Interviewer: The target is the bacterial outer membrane protein assembly factor BamD: MYRFSFLLLIILFMSSCNDYQKLLNSPENEVDKYTAAEEYYDNGEFRRANALFEQIIPSYRGKPQGERLVYFFANSFYETKIYYSAAIQFENFIKSYPNSQRIQEAYFMEAKSYFMLSPLYTLDQDDTYTGIDKLQVFINRFPNSEYVTEALELMEELQNKLEKKEFEVSKQYYTIRDFNSAIKSLDNFIADNPGTIFREEALYYRWLSQYEIAVNSIEARINERVTELERSLNNFLRYYPDTIFIEDLSDKINIAKQLL

The starting nanobody is: EVQLVESGGGLVQPGGSLRLSCAASGRLFLVNNMGWYRQAPGKGRELVAGIRAVSGNTGYADSVKGRFTISRDNAKNTLYLQMNSLRPEDTAVYYCAFIPYYSRFSDSDRYAYWGQGTLVTVSS

In silico complex, binder last:
């Protein structure tokens, strides 16, 4: 019973694999390929659907069926996480079918494909800027779309990524113990980015830099610098009374005040 | 196509208050960060206050913090600057600006859309 059931499963598996490969390799079979590709697409087998759609697109160029085909081809790239190809094919859809009932969604999916291409903040951010630009184009063209709220959230996320990169450059001065440069760079970061979500953390590293300067000062400068350090802490706590940094700040100001 | 018109400037005594308004035309009000800038005679233009399009988060130059408040009314497409406890050093031409969403406020000269400005004079 085990061997018979196992052999039957192998035969069924090989038959299914052969059916797809046979269809993929067959000539002059666009209708069957289209039907199978839609079935694969509907079942979530986007890689198989994509391969079949790619073969049949030339046969449907300029035909009524072409609109649906080009859209599903673009989305099959998106669903398989091939976002650069998805962006290109959504742009092709927009240019080829500007009056489509899917036009809003195509513009949004093009923009979202570039959003998905935005890399970690440590890398070059060209795709991040493209994502913001495409999202702005979408909102400007379709201000009443159901996707506007999501598009705005995606733009904010990309802007926050750009500011994260900028913040980390400023924080690097603290990391290499160049505390005067850290203070100046963090002040510029805050001034350049009003309302940044990184303001609390930027002020924390600014204060840590002041602390390092104060506790390593010559005796003639200690009173002035510790007094300034305490003033900065009081201002910080006024804005951020629930700061997660409270234990570290408390420990360090107590150390610094012992030098008075 | 994008037009920004500032109003509300004038002569005021030290310690006084003014409210600046910036009426914006066009569909881009909702998606742009906005800011108030000022230019004193013989000086460069400086950021006074900024407000973010999506979050609504605000930020202020140290020289005006606690005295000035930026706000926006999306229904009226209008940006405001409430200026309290005015000082002679606040004397400047005040400009509102749209900042493209991916631009920093400090890069405004490159990418911003500007109004024509409104003069604020603070003197005894």
């Amino acid at each position: 019973m085990y061997r018979f059931s196992f052999l039957l499963l192998i035969i069924l598996f090989m038959s299914s694999c052969n059916d797809y490969q046979k269809l993929l390799n067959s000539p002059e079979n666009e209708v069957d390929k289209y039907t199978a590709a839609e079935e694969y697409y509907d079942n979530g087998e986007f890689r198989r659907a994509n391969a079949l759609f790619e073969q049949i697109i030339p046969s449907y160029r300029g035909k009524p069926q072409g609109e649906r085909l080009v859209y599903f081809f673009a989305n099959s790239f998106y669903e398989t996480k091939i976002y650069y190809s998805a962006a290109i094919q959504f742009e092709n859809f927009i240019k080829s079918y500007p009056n489509s009932q899917r036009i809003q969604e195509a513009y949004f999916m093009e923009a979202k494909s570039y959003f998905m291409l935005s890399p970690l903040y440590t890398l070059d951010q060209d795709d991040t800027y493209t994502g913001i630009d495409k999202l702005q184009v979408f909102i400007n063209r379709f201000p009443n779309s159901e996707y506007v709220t999501e598009a705005l959230e995606l733009m904010e996320e990309l802007q926050n990524k750009l500011e994260k990169k900028e913040f980390e450059v400023s924080k690097q001065y603290y990391t290499i113990r160049d505390f005067n440069s850290a203070i100046k760079s963090l002040d510029n970061f805050i001034a350049d980015n009003p309302g940044t979500i990184f303001r609390e953390e930027a002020l924390y590293y600014r204060w840590l830099s002041q602390y390092e300067i104060a506790v390593n000062s010559i005796e003639a400068r200690i009173n002035e610098r510790v007094t300034e350090l305490e003033r900065s802490l009081n201002n910080f706590l006024r804005y951020y009374p629930d700061t997660i940094f409270i234990e570290d700040l408390s420990d360090k100001i107590n150390i610094a005040k012992q030098l008075l | 196509e994008v037009q920004l018109v500032e109003s509300g400037g004038g002569l005021v005594q030290p310690g006084g208050s003014l409210r600046l308004s910036c009426a914006a035309s066009g569909r881009l009000f909702l998606v742009n960060n906005m800011g108030w800038y000022r230019q004193a005679p013989g000086k460069g233009r400086e950021l006074v206050a900024g407000i973010r399009a999506v979050s609504g988060n605000t930020g202020y130059a140290d020289s005006v913090k606690g005295r000035f408040t930026i706000s926006r009314d999306n229904a009226k497409n209008t940006l405001y600057l409430q200026m309290n406890s005015l000082r002679p050093e606040d004397t400047a031409v005040y400009y509102c600006a749209f900042i493209p969403y991916y631009s920093r406020f400090s890069d405004s000269d490159r990418y911003a859309y500007w109004g024509q400005g409104t003069l604020v004079t603070v003197s005894s």

Where do they meet?

Designer: On BamD's helices around Ile139 and Glu156, and its loop at Pro194 and Gly195. Numbering is sequential along each chain, not an antibody scheme. Here, residues above 124 are the target's and the rest the nanobody's. All structures and binding effects come from computation, not measurement.

Interviewer: What happens with Val31→Leu in CDR1 and Ser106→Tyr in CDR3?

Designer: The pair is predicted to bind better and is carried forward. Val31 touches only Ile139; the longer leucine also reaches Pro143, Val148 and Leu152, a hydrophobic patch. Tyr106 trades serine's hydrogen bond to Asp192 for one to Asn140. The pose shifts too, so neither mutation gets sole credit.

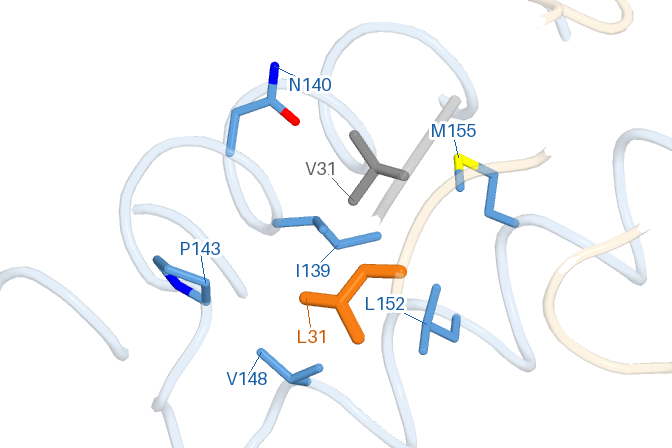
Val31→Leu beside Ile139, Pro143, Val148 and Leu152, with the old side chain gray, the new orange and target residues blue. Throughout, dashed lines are the polar contacts of just the one model drawn; a bond that most other predictions lack is treated as absent in the text.

Interviewer: And Ser103→Ala with Tyr106→Ser, both in CDR3?

Designer: The modelled interface deteriorates. Ser103 only grazes the target, and alanine makes no lasting contact. Ser106 returns to Asp192, giving up Gln136 and Asn140, while the shifted pose takes Leu31 off Pro143.

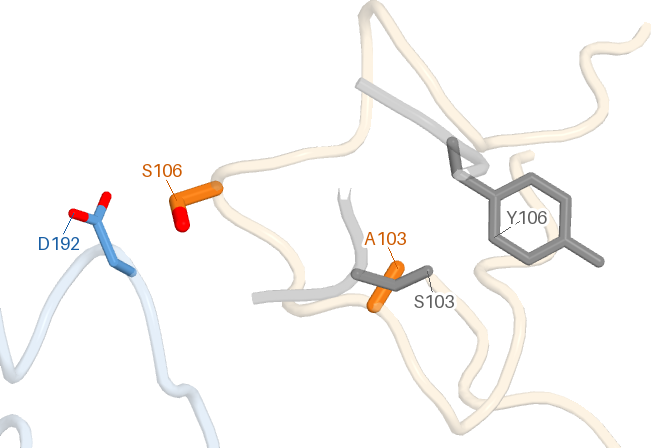
Tyr106→Ser and Ser103→Ala, with target Asp192.

Interviewer: What about Gly50→Arg in CDR2 and Phe105→Tyr in CDR3?

Designer: The calculation strongly disfavors them. Arg50 rests against Pro194, which glycine hardly reaches, but Tyr101 loses that proline, perhaps crowded out. Tyr105 keeps neither phenylalanine's backbone bond to Asp133 nor its packing on Gln136 and Val137.

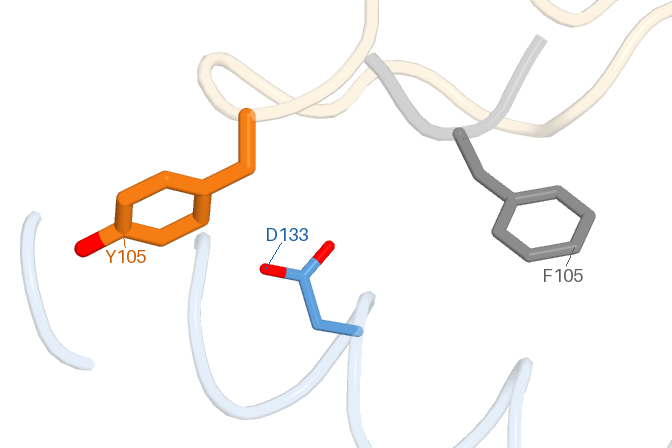
Phe105→Tyr, with target Asp133.

Interviewer: Suppose Gly50→Asn comes with Ser103→Tyr and Arg104→Ser in CDR3?

Designer: That is predicted to bind far worse. Asn50 gains a hydrogen bond to Pro194's backbone, but Tyr103 finds no steady partner. Small, neutral Ser104 loses arginine's salt bridge to Asp126 and packing on Tyr129, plausibly part of the cost.

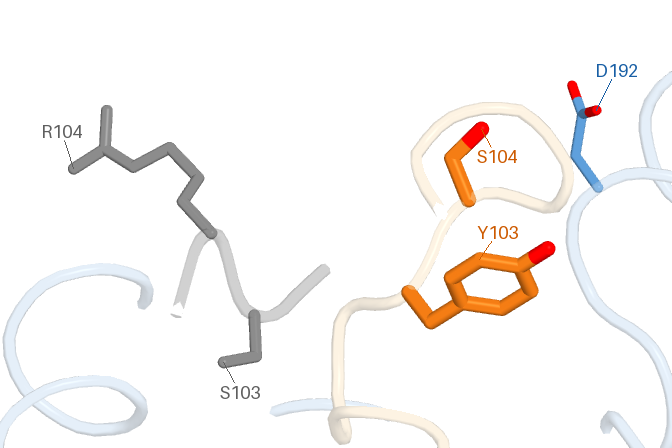
Arg104→Ser and Ser103→Tyr, with target Asp192.

Interviewer: How do Thr58→Asn and Gly59→Ile in CDR2 fare?

Designer: Binding is much less likely, by the model, which cannot place the nanobody reliably. Both original residues skim the target loop at Gly195, so a branched side chain replacing glycine may not fit.

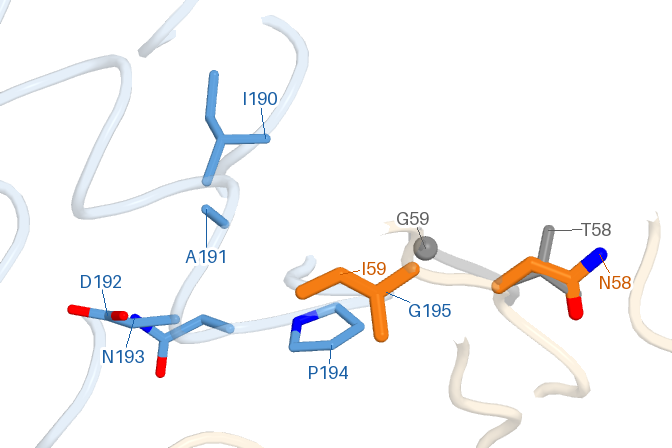
Gly59→Ile and Thr58→Asn overlaid on the earlier pose, by target residues Ile190 to Gly195.

Interviewer: And Leu31→Asn with Arg52→Gly in CDR2?

Designer: They are heavily disfavored by the calculation, and the pose is uncertain. Short, polar asparagine seems ill suited to leucine's hydrophobic patch. Glycine also removes Arg52's salt bridge to Glu163 and hydrogen bond to Pro194's backbone. Either change could be responsible.

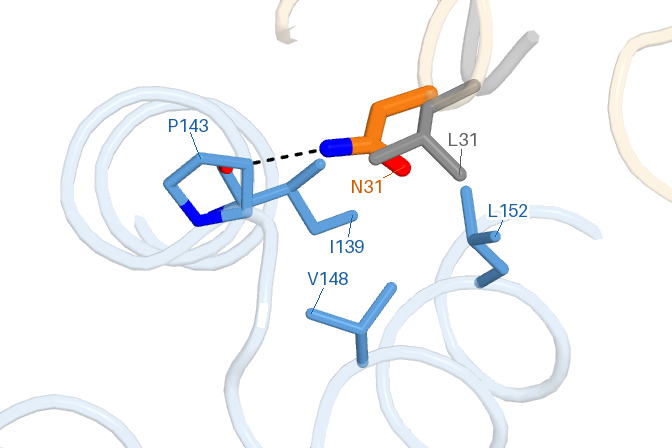
Leu31→Asn, with target Ile139, Pro143, Val148 and Leu152.

Interviewer: What does Arg27→Lys do in CDR1?

Designer: It is predicted to bind worse. Arginine lies against Pro143 and hydrogen-bonds to its backbone, whereas lysine only brushes it, and the pose shifts. The charge is unchanged, so arginine's flat, hydrogen-bonding tip probably matters.

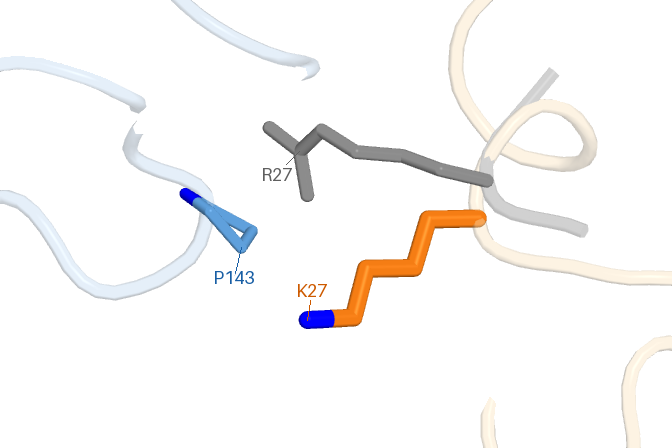
Arg27→Lys, with target Pro143.

Interviewer: What about Gly59→Leu with Arg104→Gly?

Designer: The modelled interface deteriorates sharply, leaving no dependable pose. Leucine adds bulk beside Pro194 and Gly195. Glycine removes the side chain that pairs with Asp126 and may make CDR3 more flexible.

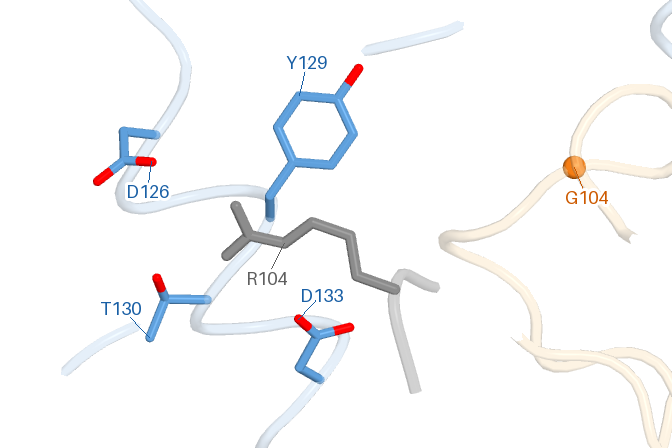
Arg104→Gly overlaid on the earlier pose, with target Asp126, Tyr129, Thr130 and Asp133.

Interviewer: And Gly59→Met, with Tyr101→Asp and Tyr113→Trp in CDR3?

Designer: This step is predicted to bind far worse, with no convincing placement. Tyr101 spans Gln159, Asn193 and Pro194; aspartate removes that ring and could put negative charge near Glu163. Tyr113 hardly meets Asn140. Every larger residue at 59 so far accompanies a lost pose, though never as a lone mutation.

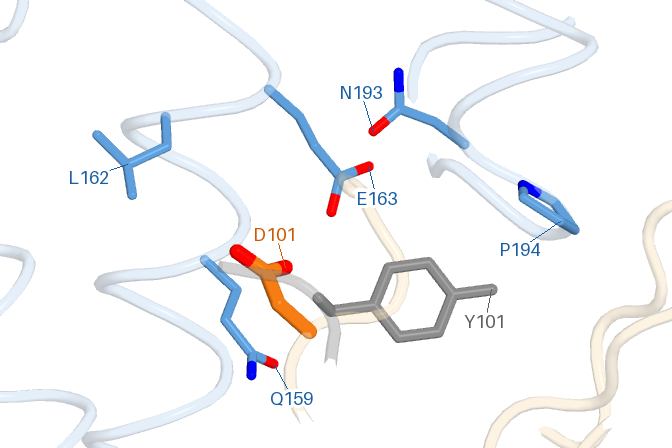
Tyr101→Asp overlaid on the earlier pose, with target Gln159, Glu163, Asn193 and Pro194.

Interviewer: How about Arg27→Trp?

Designer: The calculation disfavors it. Tryptophan covers Asn140 and Pro143 but lacks arginine's hydrogen bond to the Pro143 backbone, and Tyr101 leaves Pro194. Lysine shows the same losses, suggesting that neither charge nor bulk alone replaces arginine.

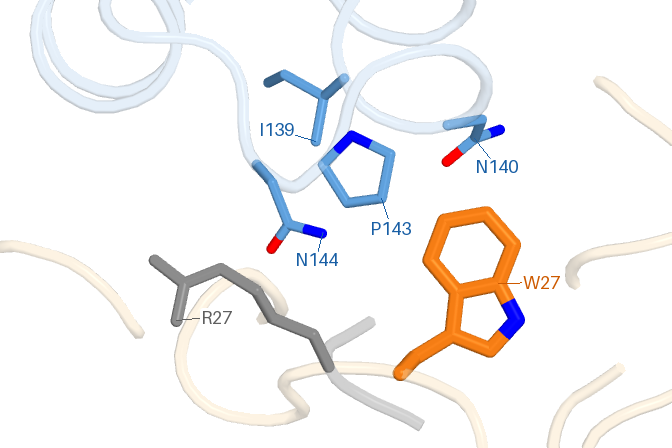
Arg27→Trp, with target Ile139, Asn140, Pro143 and Asn144.

Interviewer: What comes of Arg52→Asn, Arg104→Asn and Tyr113→Leu?

Designer: By the model, this design is far less likely to bind, and its position is unresolved. Neutral asparagines cannot reproduce the arginines' salt bridges to Glu163 and Asp126. That seems a likelier cause than changing the peripheral Tyr113.

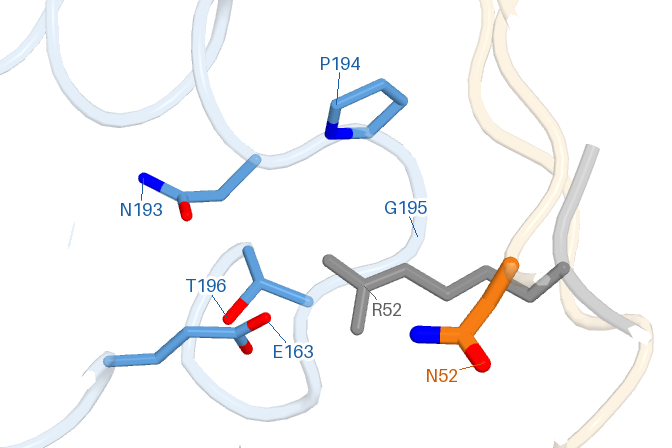
Arg52→Asn, with target Glu163 and Asn193 to Thr196.

Interviewer: And Arg52→Val and Val54→Lys in CDR2, plus Tyr101→Leu?

Designer: These are predicted to bind worse, in a different pose. Val52 has no steady contact, so the Glu163 bridge goes. Lys54, despite its opposite charge, only grazes Glu156, where valine packs. Leu101 moves from Gln159 and Pro194 to Gln136 and Met155.

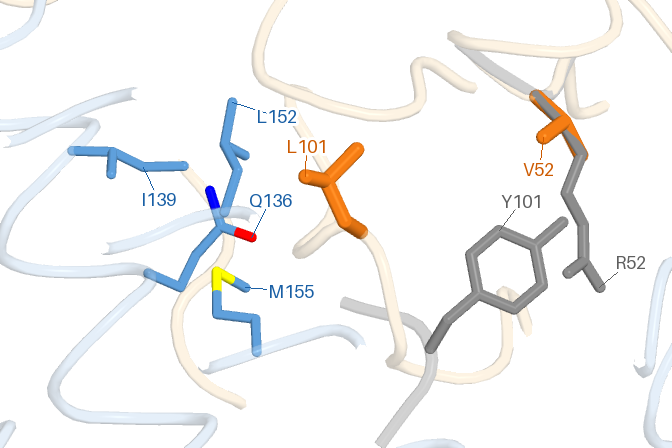
Tyr101→Leu and Arg52→Val, with target Gln136, Ile139, Leu152 and Met155.

Interviewer: What about Ser103→Ala alone?

Designer: The modelled interface improves, making this the best design so far. Serine skims Ile132, Asp133 and Gln136, and alanine holds no steady contact, so local contacts don't explain the gain. The pose shifts: Arg52 bonds to Gly195's backbone, and Tyr101 exchanges Pro194 for Gln136 and Leu152. The earlier pairing's setback therefore points to Tyr106→Ser in that background.

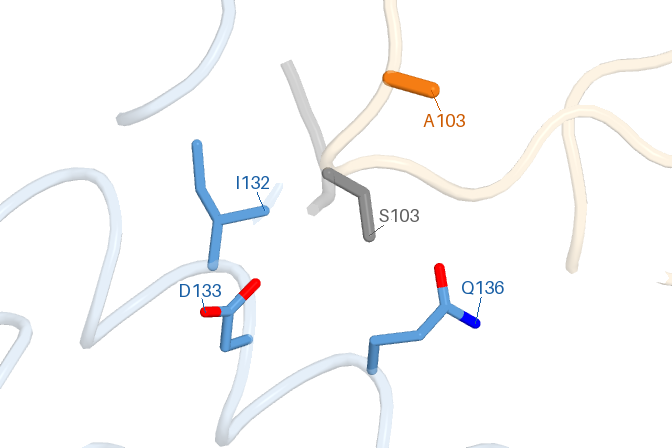
Ser103→Ala, with target Ile132, Asp133 and Gln136.

Interviewer: Next, Leu28→Ser and Asn32→Tyr in CDR1, with Phe105→Tyr?

Designer: The calculation disfavors them by a wide margin. Position 28 grazes Asn140 either way, but Tyr32 loses asparagine's hydrogen bond to Gln136. Tyr105 leaves Pro194 for Tyr129 and Leu162. Leu31 also slips off Pro143 and Val148, perhaps displaced by its bulkier neighbour.

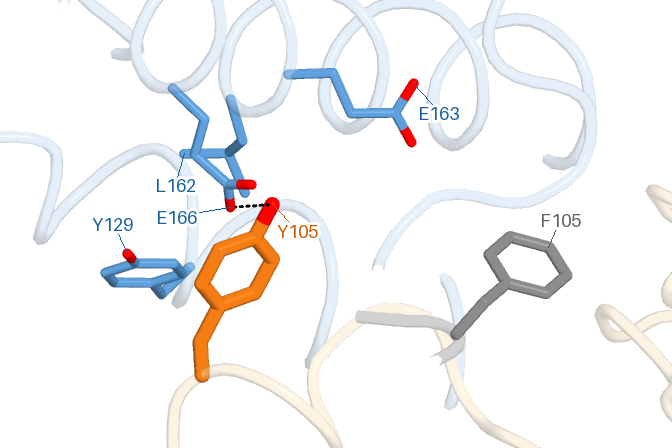
Phe105→Tyr, with target Tyr129, Leu162, Glu163 and Glu166.

Interviewer: And Leu31→Lys, with Tyr106→Ser and Asp109→Glu in CDR3?

Designer: Together they are predicted to bind better, and all are kept. Lys31 retains Ile139, Pro143 and Val148 and regains Leu152, presumably using its long hydrocarbon stem. Ser106 adds a hydrogen bond to Asp192, where tyrosine only packs. Position 109 has no steady contact before or after. Elsewhere, Asn33 bonds to Gln159 and Ser55 to Glu156. Credit can't be divided, but serine's effect at 106 may depend on context.

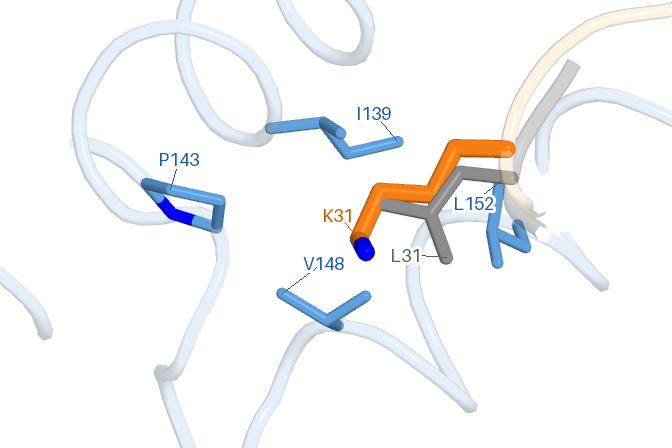
Leu31→Lys, with target Ile139, Pro143, Val148 and Leu152.

Interviewer: What happens with Lys31→Val and Val54→Pro?

Designer: Binding becomes less likely, by the model. The shorter Val31 keeps Ile139 but swaps Pro143, Val148 and Leu152 for Gln136 and Met155. Pro54 keeps Glu156 and trades Leu152 for Met155. Losing Asn33's bond to Gln159 and Arg52's to Pro194 may add to the cost.

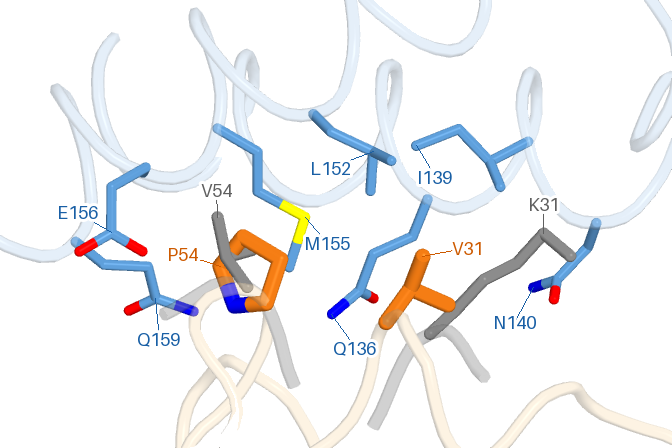
Lys31→Val and Val54→Pro, with target Gln136, Ile139, Leu152, Met155 and Glu156.

Interviewer: And Leu28→Ala, with Tyr102→Arg and Phe105→Tyr in CDR3?

Designer: The modelled interface deteriorates greatly. Ala28 loses leucine's packing on Asn140, and Arg52's bond to Gly195 disappears. Yet Arg102 keeps Tyr129 and Ile132 and adds a salt bridge to Asp133, while Tyr105 retains Asp192 and Pro194. The contacts don't explain so large a drop.

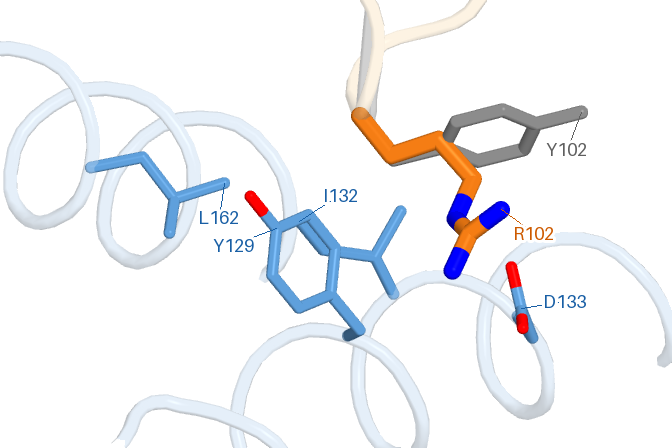
Tyr102→Arg, with target Tyr129, Ile132, Asp133 and Leu162.

Interviewer: Which design comes out best overall?

Designer: The one carrying Val31→Lys, Ser103→Ala and Asp109→Glu, with serine restored at 106. It is predicted to bind far better than the start, with a confidently modelled interface. Its sequence is: EVQLVESGGGLVQPGGSLRLSCAASGRLFLKNNMGWYRQAPGKGRELVAGIRAVSGNTGYADSVKGRFTISRDNAKNTLYLQMNSLRPEDTAVYYCAFIPYYARFSDSERYAYWGQGTLVTVSS

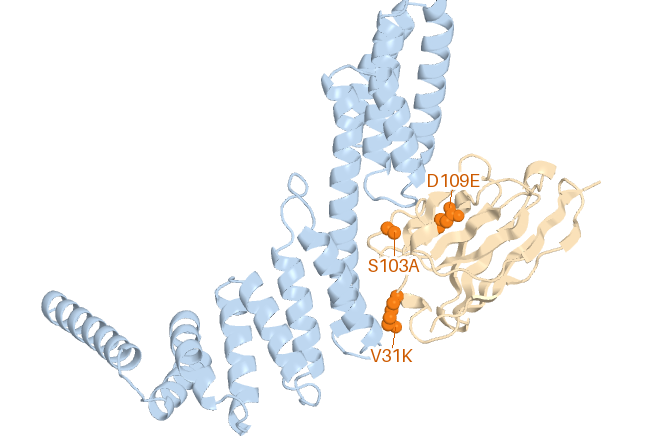
The final complex, with BamD pale blue, the nanobody pale orange and side chains differing from the start as orange spheres.

Interviewer: What does this target want from a binder?

Designer: The predictions favor a side chain at 31 long enough to span Ile139, Pro143, Val148 and Leu152, such as leucine or lysine, with Arg27 against Pro143. They favor arginines facing the target's acids: Arg52 with Glu163, and Arg104 with Glu166 and Asp192 in the final pose. Val54 and the rings of Tyr101, Tyr102 and Phe105 supply packing, while Asn33, Ser55 and Ser106 supply hydrogen bonds. At 103, alanine is preferred to serine.

They argue against lysine or tryptophan at 27, removing the arginines at 52 or 104, enlarging Gly50 or Gly59 beside the Pro194 loop, and tyrosine at 105. Only the warning about 27 rests on single mutations; the others come from combinations and are less certain.